Nanobody variants against a bacterial plasmid stabilization system protein

The target is a bacterial plasmid stabilization system protein: MAHSVFIPDCAKDDYREIRKYVNRKFGKAVRDSSDQQYKEILKDIGEFPYAGFVPEEAVKLGLQGIRERLVGQTRVIYEIGVRDVYVHMFVSTRRDFMTMLTDRLLKD

The starting nanobody, numbered sequentially along the chain: QLQLVESGGGLVQAGGSMRLSCAASGTLIVLMMGWHRQAPGKQRELVAKIVLGKIVYDDSVKGRFTISRDNTKNTVYLQMNSLKVEDTAVYYCAAKTLRNLDRAYWGQGTQVTVSS

A model of the two together, with the target as the first chain:
Amino acid sequence: MAHSVFIPDCAKDDYREIRKYVNRKFGKAVRDSSDQQYKEILKDIGEFPYAGFVPEEAVKLGLQGIRERLVGQTRVIYEIGVRDVYVHMFVSTRRDFMTMLTDRLLKD
Amino acid sequence: QLQLVESGGGLVQAGGSMRLSCAASGTLIVLMMGWHRQAPGKQRELVAKIVLGKIVYDDSVKGRFTISRDNTKNTVYLQMNSLKVEDTAVYYCAAKTLRNLDRAYWGQGTQVTVSS
Repeated sequence: MAHSVFIPDCAKDDYREIRKYVNRKFGKAVRDSSDQQYKEILKDIGEFPYAGFVPEEAVKLGLQGIRERLVGQTRVIYEIGVRDVYVHMFVSTRRDFMTMLTDRLLKD
Repeated sequence: QLQLVESGGGLVQAGGSMRLSCAASGTLIVLMMGWHRQAPGKQRELVAKIVLGKIVYDDSVKGRFTISRDNTKNTVYLQMNSLKVEDTAVYYCAAKTLRNLDRAYWGQGTQVTVSS
């Protein structure tokens, strides 16, 4: 049975910002193709959650069950649960994940 | 679900010391733990927090308070030395997980009363 993929509001916000950037820079057709790639990768994550890579940052932090997959220049960071996958964030491969995580945790 | 249980509060004389502890229960990895306090009629304010090993203190407690964390127990401690009457407040434990980056979990609070 495939895992249910859950995408919380903060990750949806990440995706919206990426989508705006793709549309602005490359236009609607590229944005729509990118949308389809994301849909396909999220389905694959639900079907094969353990096929993703373990990010080095997750190892350094002692985080269990954290995996990532790539869509173009975007890392999809997710956590594997018993019956679900929790998508934590979409992160550009050009951004430092540790810096991004630290910044989010420091905000009140 | 994450539950935070504070302990260690109470009454102490000015100049004295007190140690607070807060245990996080649950299966989630806790990435930030810290303490806030609220005096009567005032807004809740940061006291100290630990974010991925980085420590932040409010200026009013630097040199007097020390925050530490036992990662194996998901427990944070606040050692409060040289206590002043103005440190009197309800002290709240706060924590963030990867699932709750935008909003902290909060404990119910523990009263610290410093008498002169």

All structures and binding outcomes here are computed predictions, not measurements.

Step 1 makes K96G and L98H in the binder's CDR3. K96 lies against target L105 and hydrogen-bonds to the backbone of target K107, while L98 rests on target H88. As far as binding the target goes, the pair is predicted to be strongly detrimental, and the starting design remains the incumbent. No reliable pose emerges. Removing the lysine side chain and making position 98 more polar could each be costly.

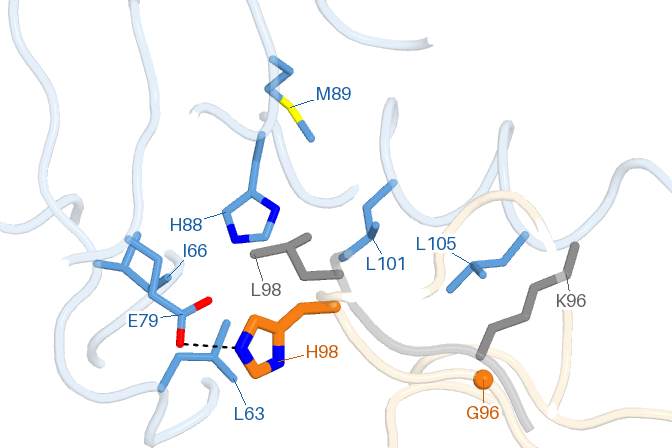
Binder changes L98H and K96G near target H88, L101 and L105, with old side chains in gray, new ones in orange and target residues in blue. Only one of the repeated predictions is pictured each time, with dashes for its possible hydrogen bonds; the text goes by what most predictions agree on, which may be fewer bonds.

Step 2 combines L31D in CDR1 with D102N in CDR3. L31 sits against target L101 and L105, and D102 only grazes target C10. The variant is predicted to bind far less strongly and is dropped. Its placement on the target is uncertain. A carboxylate facing leucines is the likelier problem, since burying an unpaired charge is expensive, but the changes are not separated.

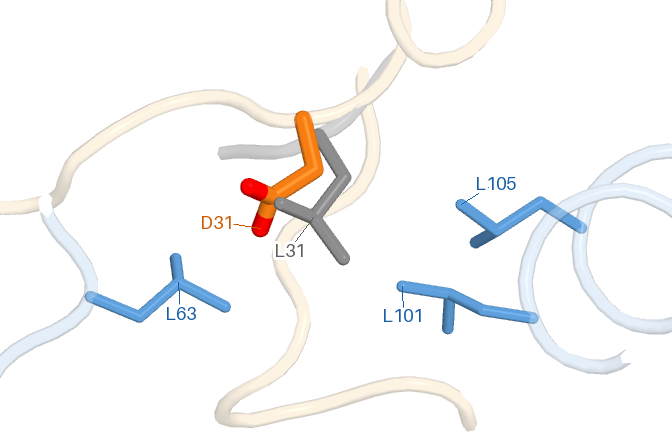
Binder change L31D beside target L63, L101 and L105.

Step 3 tries I29L in CDR1 and R99L in CDR3. I29 touches target L63; R99 forms a salt bridge with target E79 and lies along target Y86 and H88. On the prediction, I'd call this pair a heavy loser for binding. There is no dependable pose to inspect. Leucine cannot replace the arginine's charge pairing, though the altered branching at 29 may also matter.

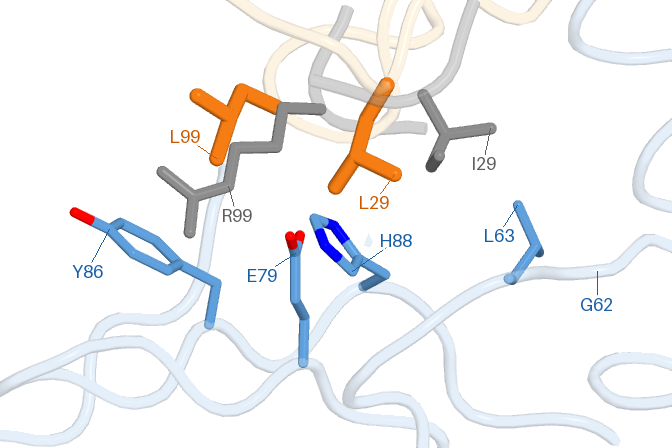
Binder changes R99L and I29L with target L63, E79, Y86 and H88.

Step 4 makes G53D in CDR2, where the glycine has no consistent target contact. For predicted binding, G53D is beneficial, and the variant becomes the incumbent. The aspartate has no steady partner in this structure either, and binder L52 loses its contact with target L101. These contacts do not explain the gain.

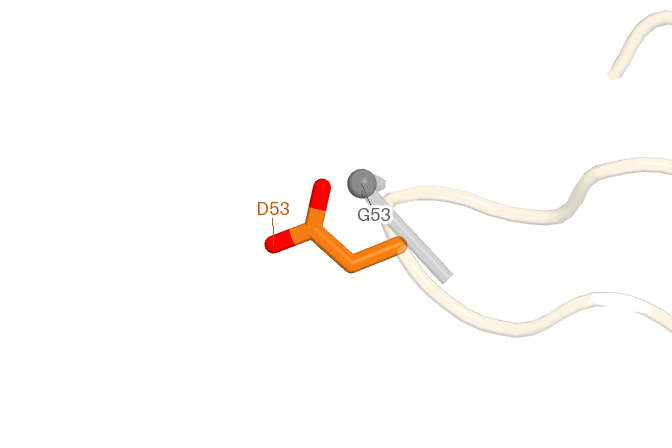
Binder change G53D, with no target residue near enough to be drawn.

Step 5 makes L98F and D102G in CDR3. In the incumbent, L98 touches target L63, I66 and H88, with a backbone hydrogen bond to that histidine, and D102 rests on target C10. The variant is expected to bind more strongly, so both changes carry forward. F98 packs against the same residues and also reaches target I77, M89, F97 and L101, although the hydrogen bond is not seen. G102 has no regular contact, binder L101 picks up target M89, and binder R99 stops packing against target Y86. The larger ring plausibly fills a hydrophobic pocket between the target's strands and helix, but its effect is not isolated from D102G.

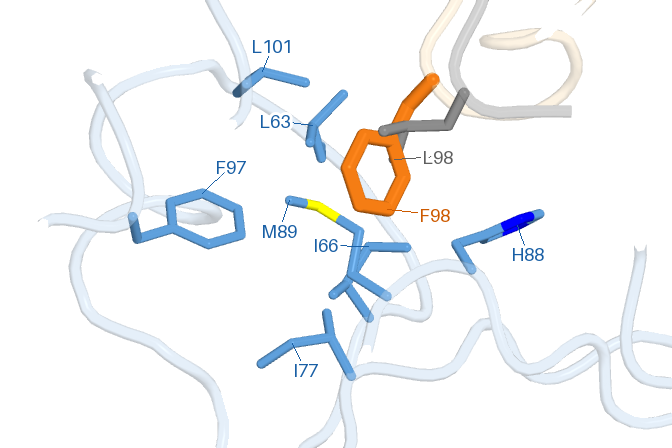
Binder change L98F among target L63, I66, I77, H88, M89, F97 and L101.

Step 6 pairs K49L in CDR2 with G102D in CDR3. K49 touches target L106, hydrogen-bonds to its backbone and forms a salt bridge with target D108; G102 has no lasting contact. I'd call the pair a predicted winner for binding, and it gives the new incumbent. L49 only brushes target L106, while the restored D102 now forms a salt bridge with target R104. Binder I29 gains target I66 and E79, and binder L31 gains target L63. Meanwhile binder F98 leaves target L63 and I77, and binder K54 leaves target T102. The new charge pair and closer CDR1 packing may outweigh the lysine's lost interactions, though neither change can take the credit alone.

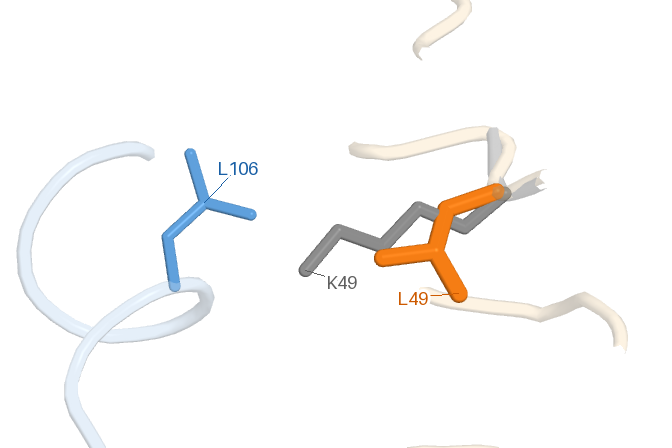
Binder change K49L beside target L106, with the old binder laid onto the new pose.

Step 7 makes R99D and L101I in CDR3. R99 pairs with target E79, touches target Y86 and H88, and makes a backbone hydrogen bond to that tyrosine. Binder L101 lies on target L101, R104 and L105. As far as modelled binding goes, the combination is severely detrimental. D99 keeps just a glancing contact with target H88, whereas I101 retains the leucine's partners. The CDR1 contacts gained in step 6 disappear. This points toward the charge reversal, as aspartate would be repelled by target E79.

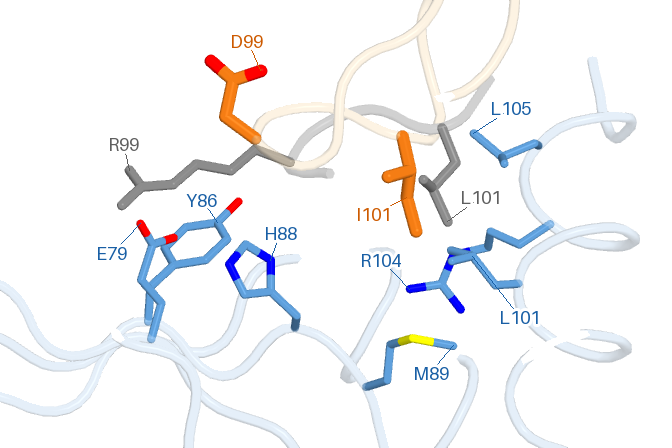
Binder changes L101I and R99D with target E79, Y86, H88, L101, R104 and L105.

Step 8 puts I29M and L31R into CDR1. I29 contacts target L63, I66 and E79, and L31 sits among target L63, L101 and L105. The variant is computed to bind much less strongly. It cannot be placed with confidence. Arginine probably suits this leucine cluster poorly, as aspartate may have in step 2, but methionine's share is unknown.

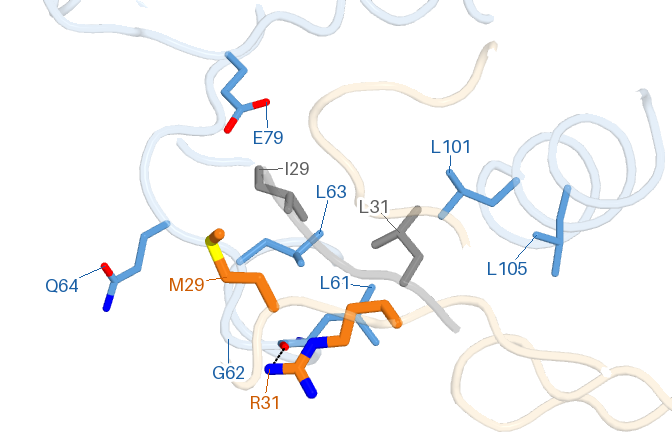
Binder changes L31R and I29M near target L63, E79, L101 and L105.

Step 9 makes A104P in CDR3, at an alanine with no persistent target contact. I'd call A104P a loser for predicted binding. Proline makes no steady contact either; binder F98 regains target L63 and binder L52 loses target M98. Proline's restricted backbone may shift the loop, but the contacts offer no clear explanation.

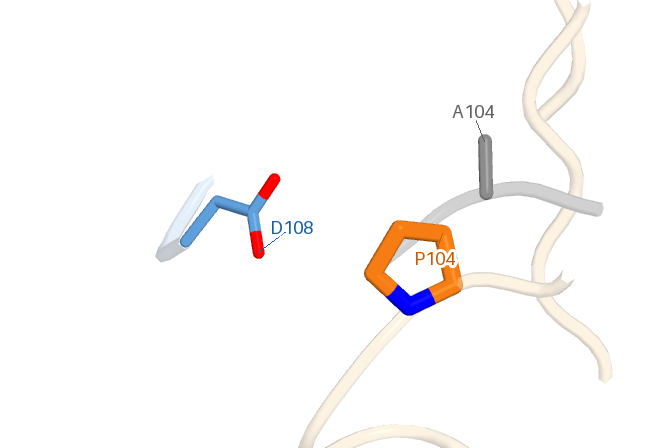
Binder change A104P with target D108.

Step 10 combines I29T in CDR1 with D53E in CDR2. I29 touches target L63, I66 and E79, and in the present incumbent D53 forms a salt bridge with target K60. For binding the target, the pair is predicted to be detrimental. T29 keeps only target L63, and E53 has no stable partner. Binder L31 and L52 lose some packing while CDR3 gains some. Threonine may be too small and polar for its patch, and the longer glutamate may misplace the charge.

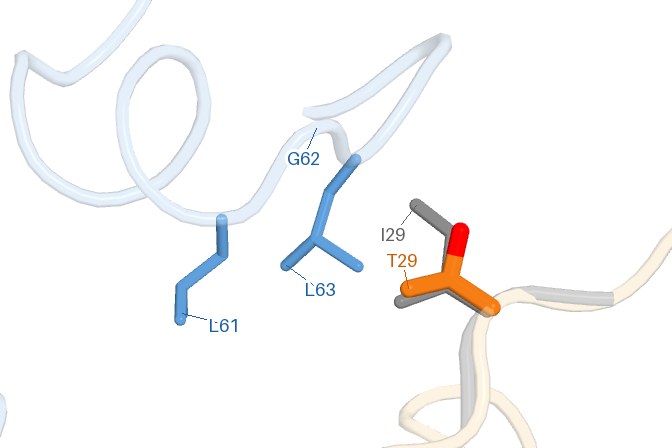
Binder change I29T near target L61, G62 and L63, with the old binder laid onto the new pose.

Step 11 makes D102G and A104P in CDR3. D102 pairs with target R104, while A104 has no regular partner. The variant is expected to bind less strongly. Neither new residue holds a target contact, so the salt bridge is gone. Its loss may contribute, but A104P is already unfavorable alone and could account for the result.

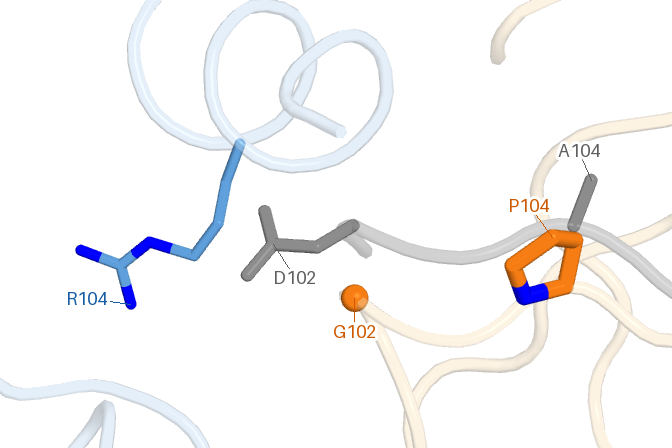
Binder changes D102G and A104P with target R104.

Step 12 tries I29T and V30T in CDR1. I29 lies against target L63, I66 and E79; V30 has no consistent contact. Going by the prediction, I'd call the pair a loser for binding. T29 again reaches only target L63, and T30 finds no partner. Binder F98 and L101 gain packing, while binder L52 and R99 lose some. The repeat suggests a preference for isoleucine at 29, although I29T has a companion change both times.

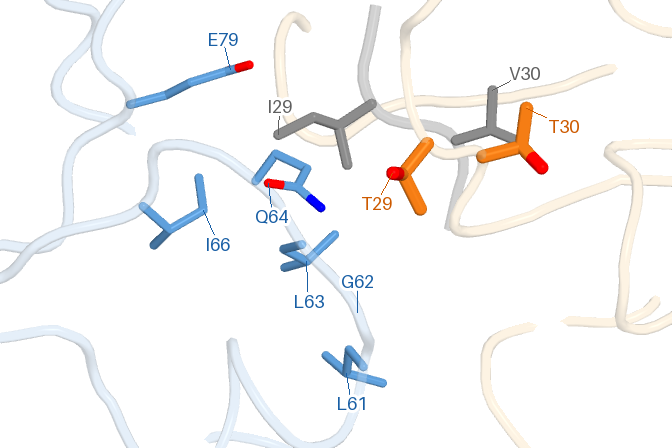
Binder changes I29T and V30T near target L63, I66 and E79.

Step 13 makes I29R and L31I in CDR1. Both old residues touch target L63, with I29 also on target I66 and E79, and L31 on target L101 and L105. As far as computed binding goes, this is highly detrimental. R29 lies against target G62 and L63 and hydrogen-bonds to the glycine's backbone, without pairing with target E79. I31 retains only target L105, which binder L101 no longer touches. The new hydrogen bond seems a poor trade for the lost hydrophobic fit.

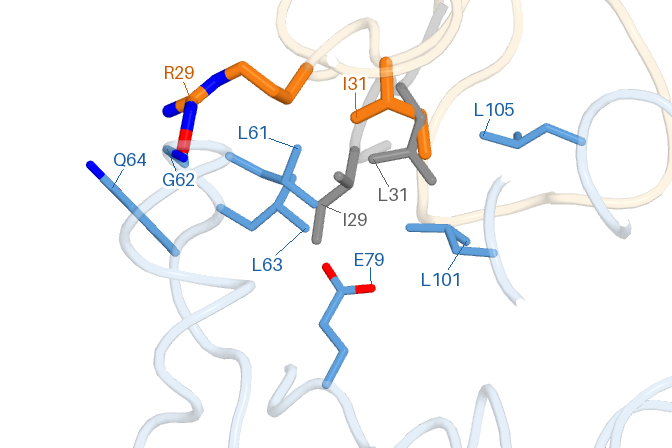
Binder changes I29R and L31I with target G62, L63, E79, L101 and L105.

Step 14 combines V51S in CDR2 with F98S in CDR3. V51 rests on target T102, L105 and L106. F98 touches target I66, H88 and L101, with a backbone hydrogen bond to the histidine. The variant is predicted to bind far more weakly. No trustworthy pose results. Small polar serines presumably leave too little nonpolar surface to cover these patches.

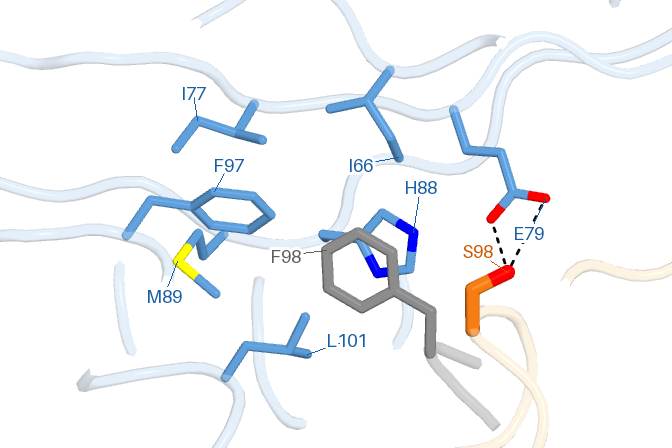
Binder change F98S among target I66, H88, F97 and L101.

Step 15 pairs L49I in CDR2 with F98S in CDR3. L49 skims target L106, and F98 sits against target I66, H88 and L101. I'd call this pair a big loser for modelled binding. I49 skims the same leucine. S98 keeps the backbone hydrogen bond to target H88 and adds a hydrogen bond to target E79, while binder R99 gains a salt bridge with target D84 but leaves target H88. With position 49 little altered, the likely cause is the missing ring, for which the polar contacts do not appear to compensate.

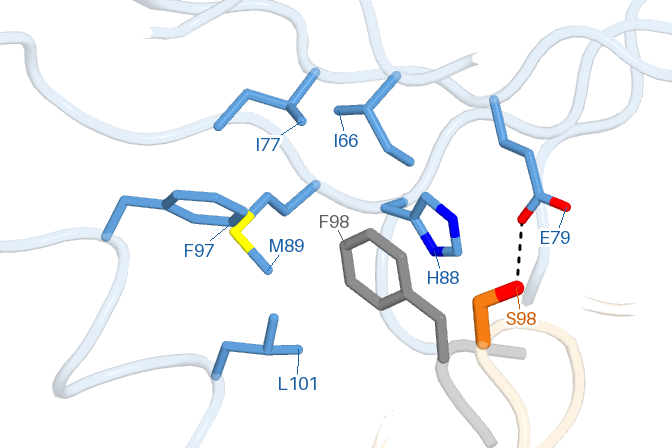
Binder change F98S with target I66, E79, H88 and L101.

Step 16 makes L52N in CDR2. L52 nestles among target L61, M98, L101, T102 and L105, all in helices. For binding the target, L52N is predicted to be very detrimental. N52 manages only a faint contact with target M98, and CDR1 loses packing too, despite some gains at binder M32, L49 and K54. Asparagine is near leucine in size, so this single change suggests that the patch needs hydrophobic character.

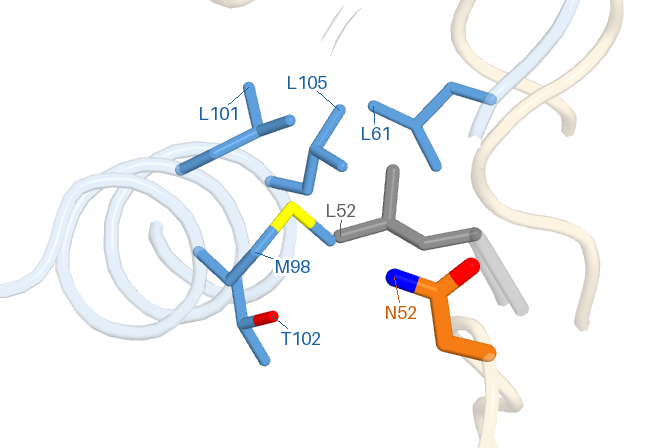
Binder change L52N among target L61, M98, L101, T102 and L105.

Step 17 makes L31F in CDR1 and L101E in CDR3. Both binder leucines touch target L101 and L105; L31 also meets target L63, and binder L101 meets target R104. The variant is expected to bind much less strongly. Its pose is unresolved. Glutamate may be poorly tolerated against leucines even with target R104 nearby, and phenylalanine may crowd position 31.

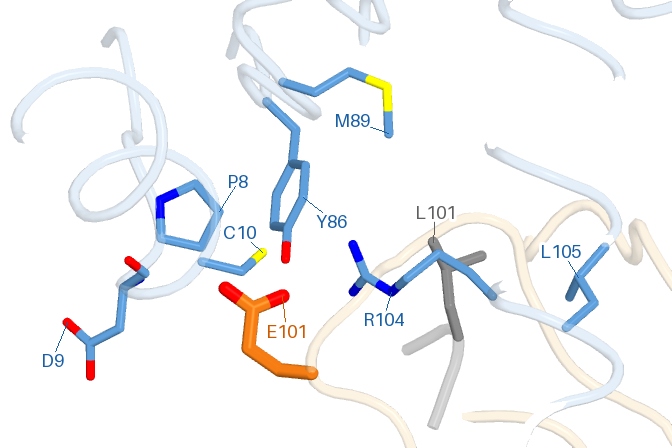
Binder change L101E near target M89, R104 and L105, with the variant laid onto the earlier design's pose.

The best design of the series is the incumbent from step 6, which differs from the start by K49L, G53D and L98F. It ranks far above the start in predicted binding, and its modelled interface is moderately confident.

Its sequence: QLQLVESGGGLVQAGGSMRLSCAASGTLIVLMMGWHRQAPGKQRELVALIVLDKIVYDDSVKGRFTISRDNTKNTVYLQMNSLKVEDTAVYYCAAKTFRNLDRAYWGQGTQVTVSS

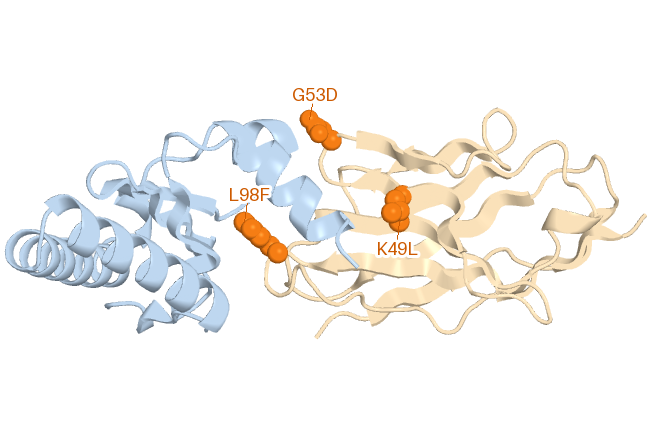
The whole final complex, with the target in pale blue, the binder in pale orange and side chains that differ from the start as orange spheres.

The predictions favor a binder that covers the target's helical face around L101 and L105 with aliphatic side chains: binder L31, V51, L52 and L101. The evidence is most direct for L52, since the others change only in pairs. Alongside these, they favor isoleucine at binder 29 against target L63 and I66, and phenylalanine at binder 98 against target I66, H88 and L101.

Around that core, the favored design matches charges, with binder R99 to target E79, binder D53 to target K60 and binder D102 to target R104, while binder K96 hydrogen-bonds to the target backbone. Leucine serves at binder 49 despite little contact. On the binder, the predictions argue against polar or charged residues at the hydrophobic positions, losing the arginine at 99, and proline at 104. Extra hydrogen bonds do not appear to repay lost hydrophobic packing on this target.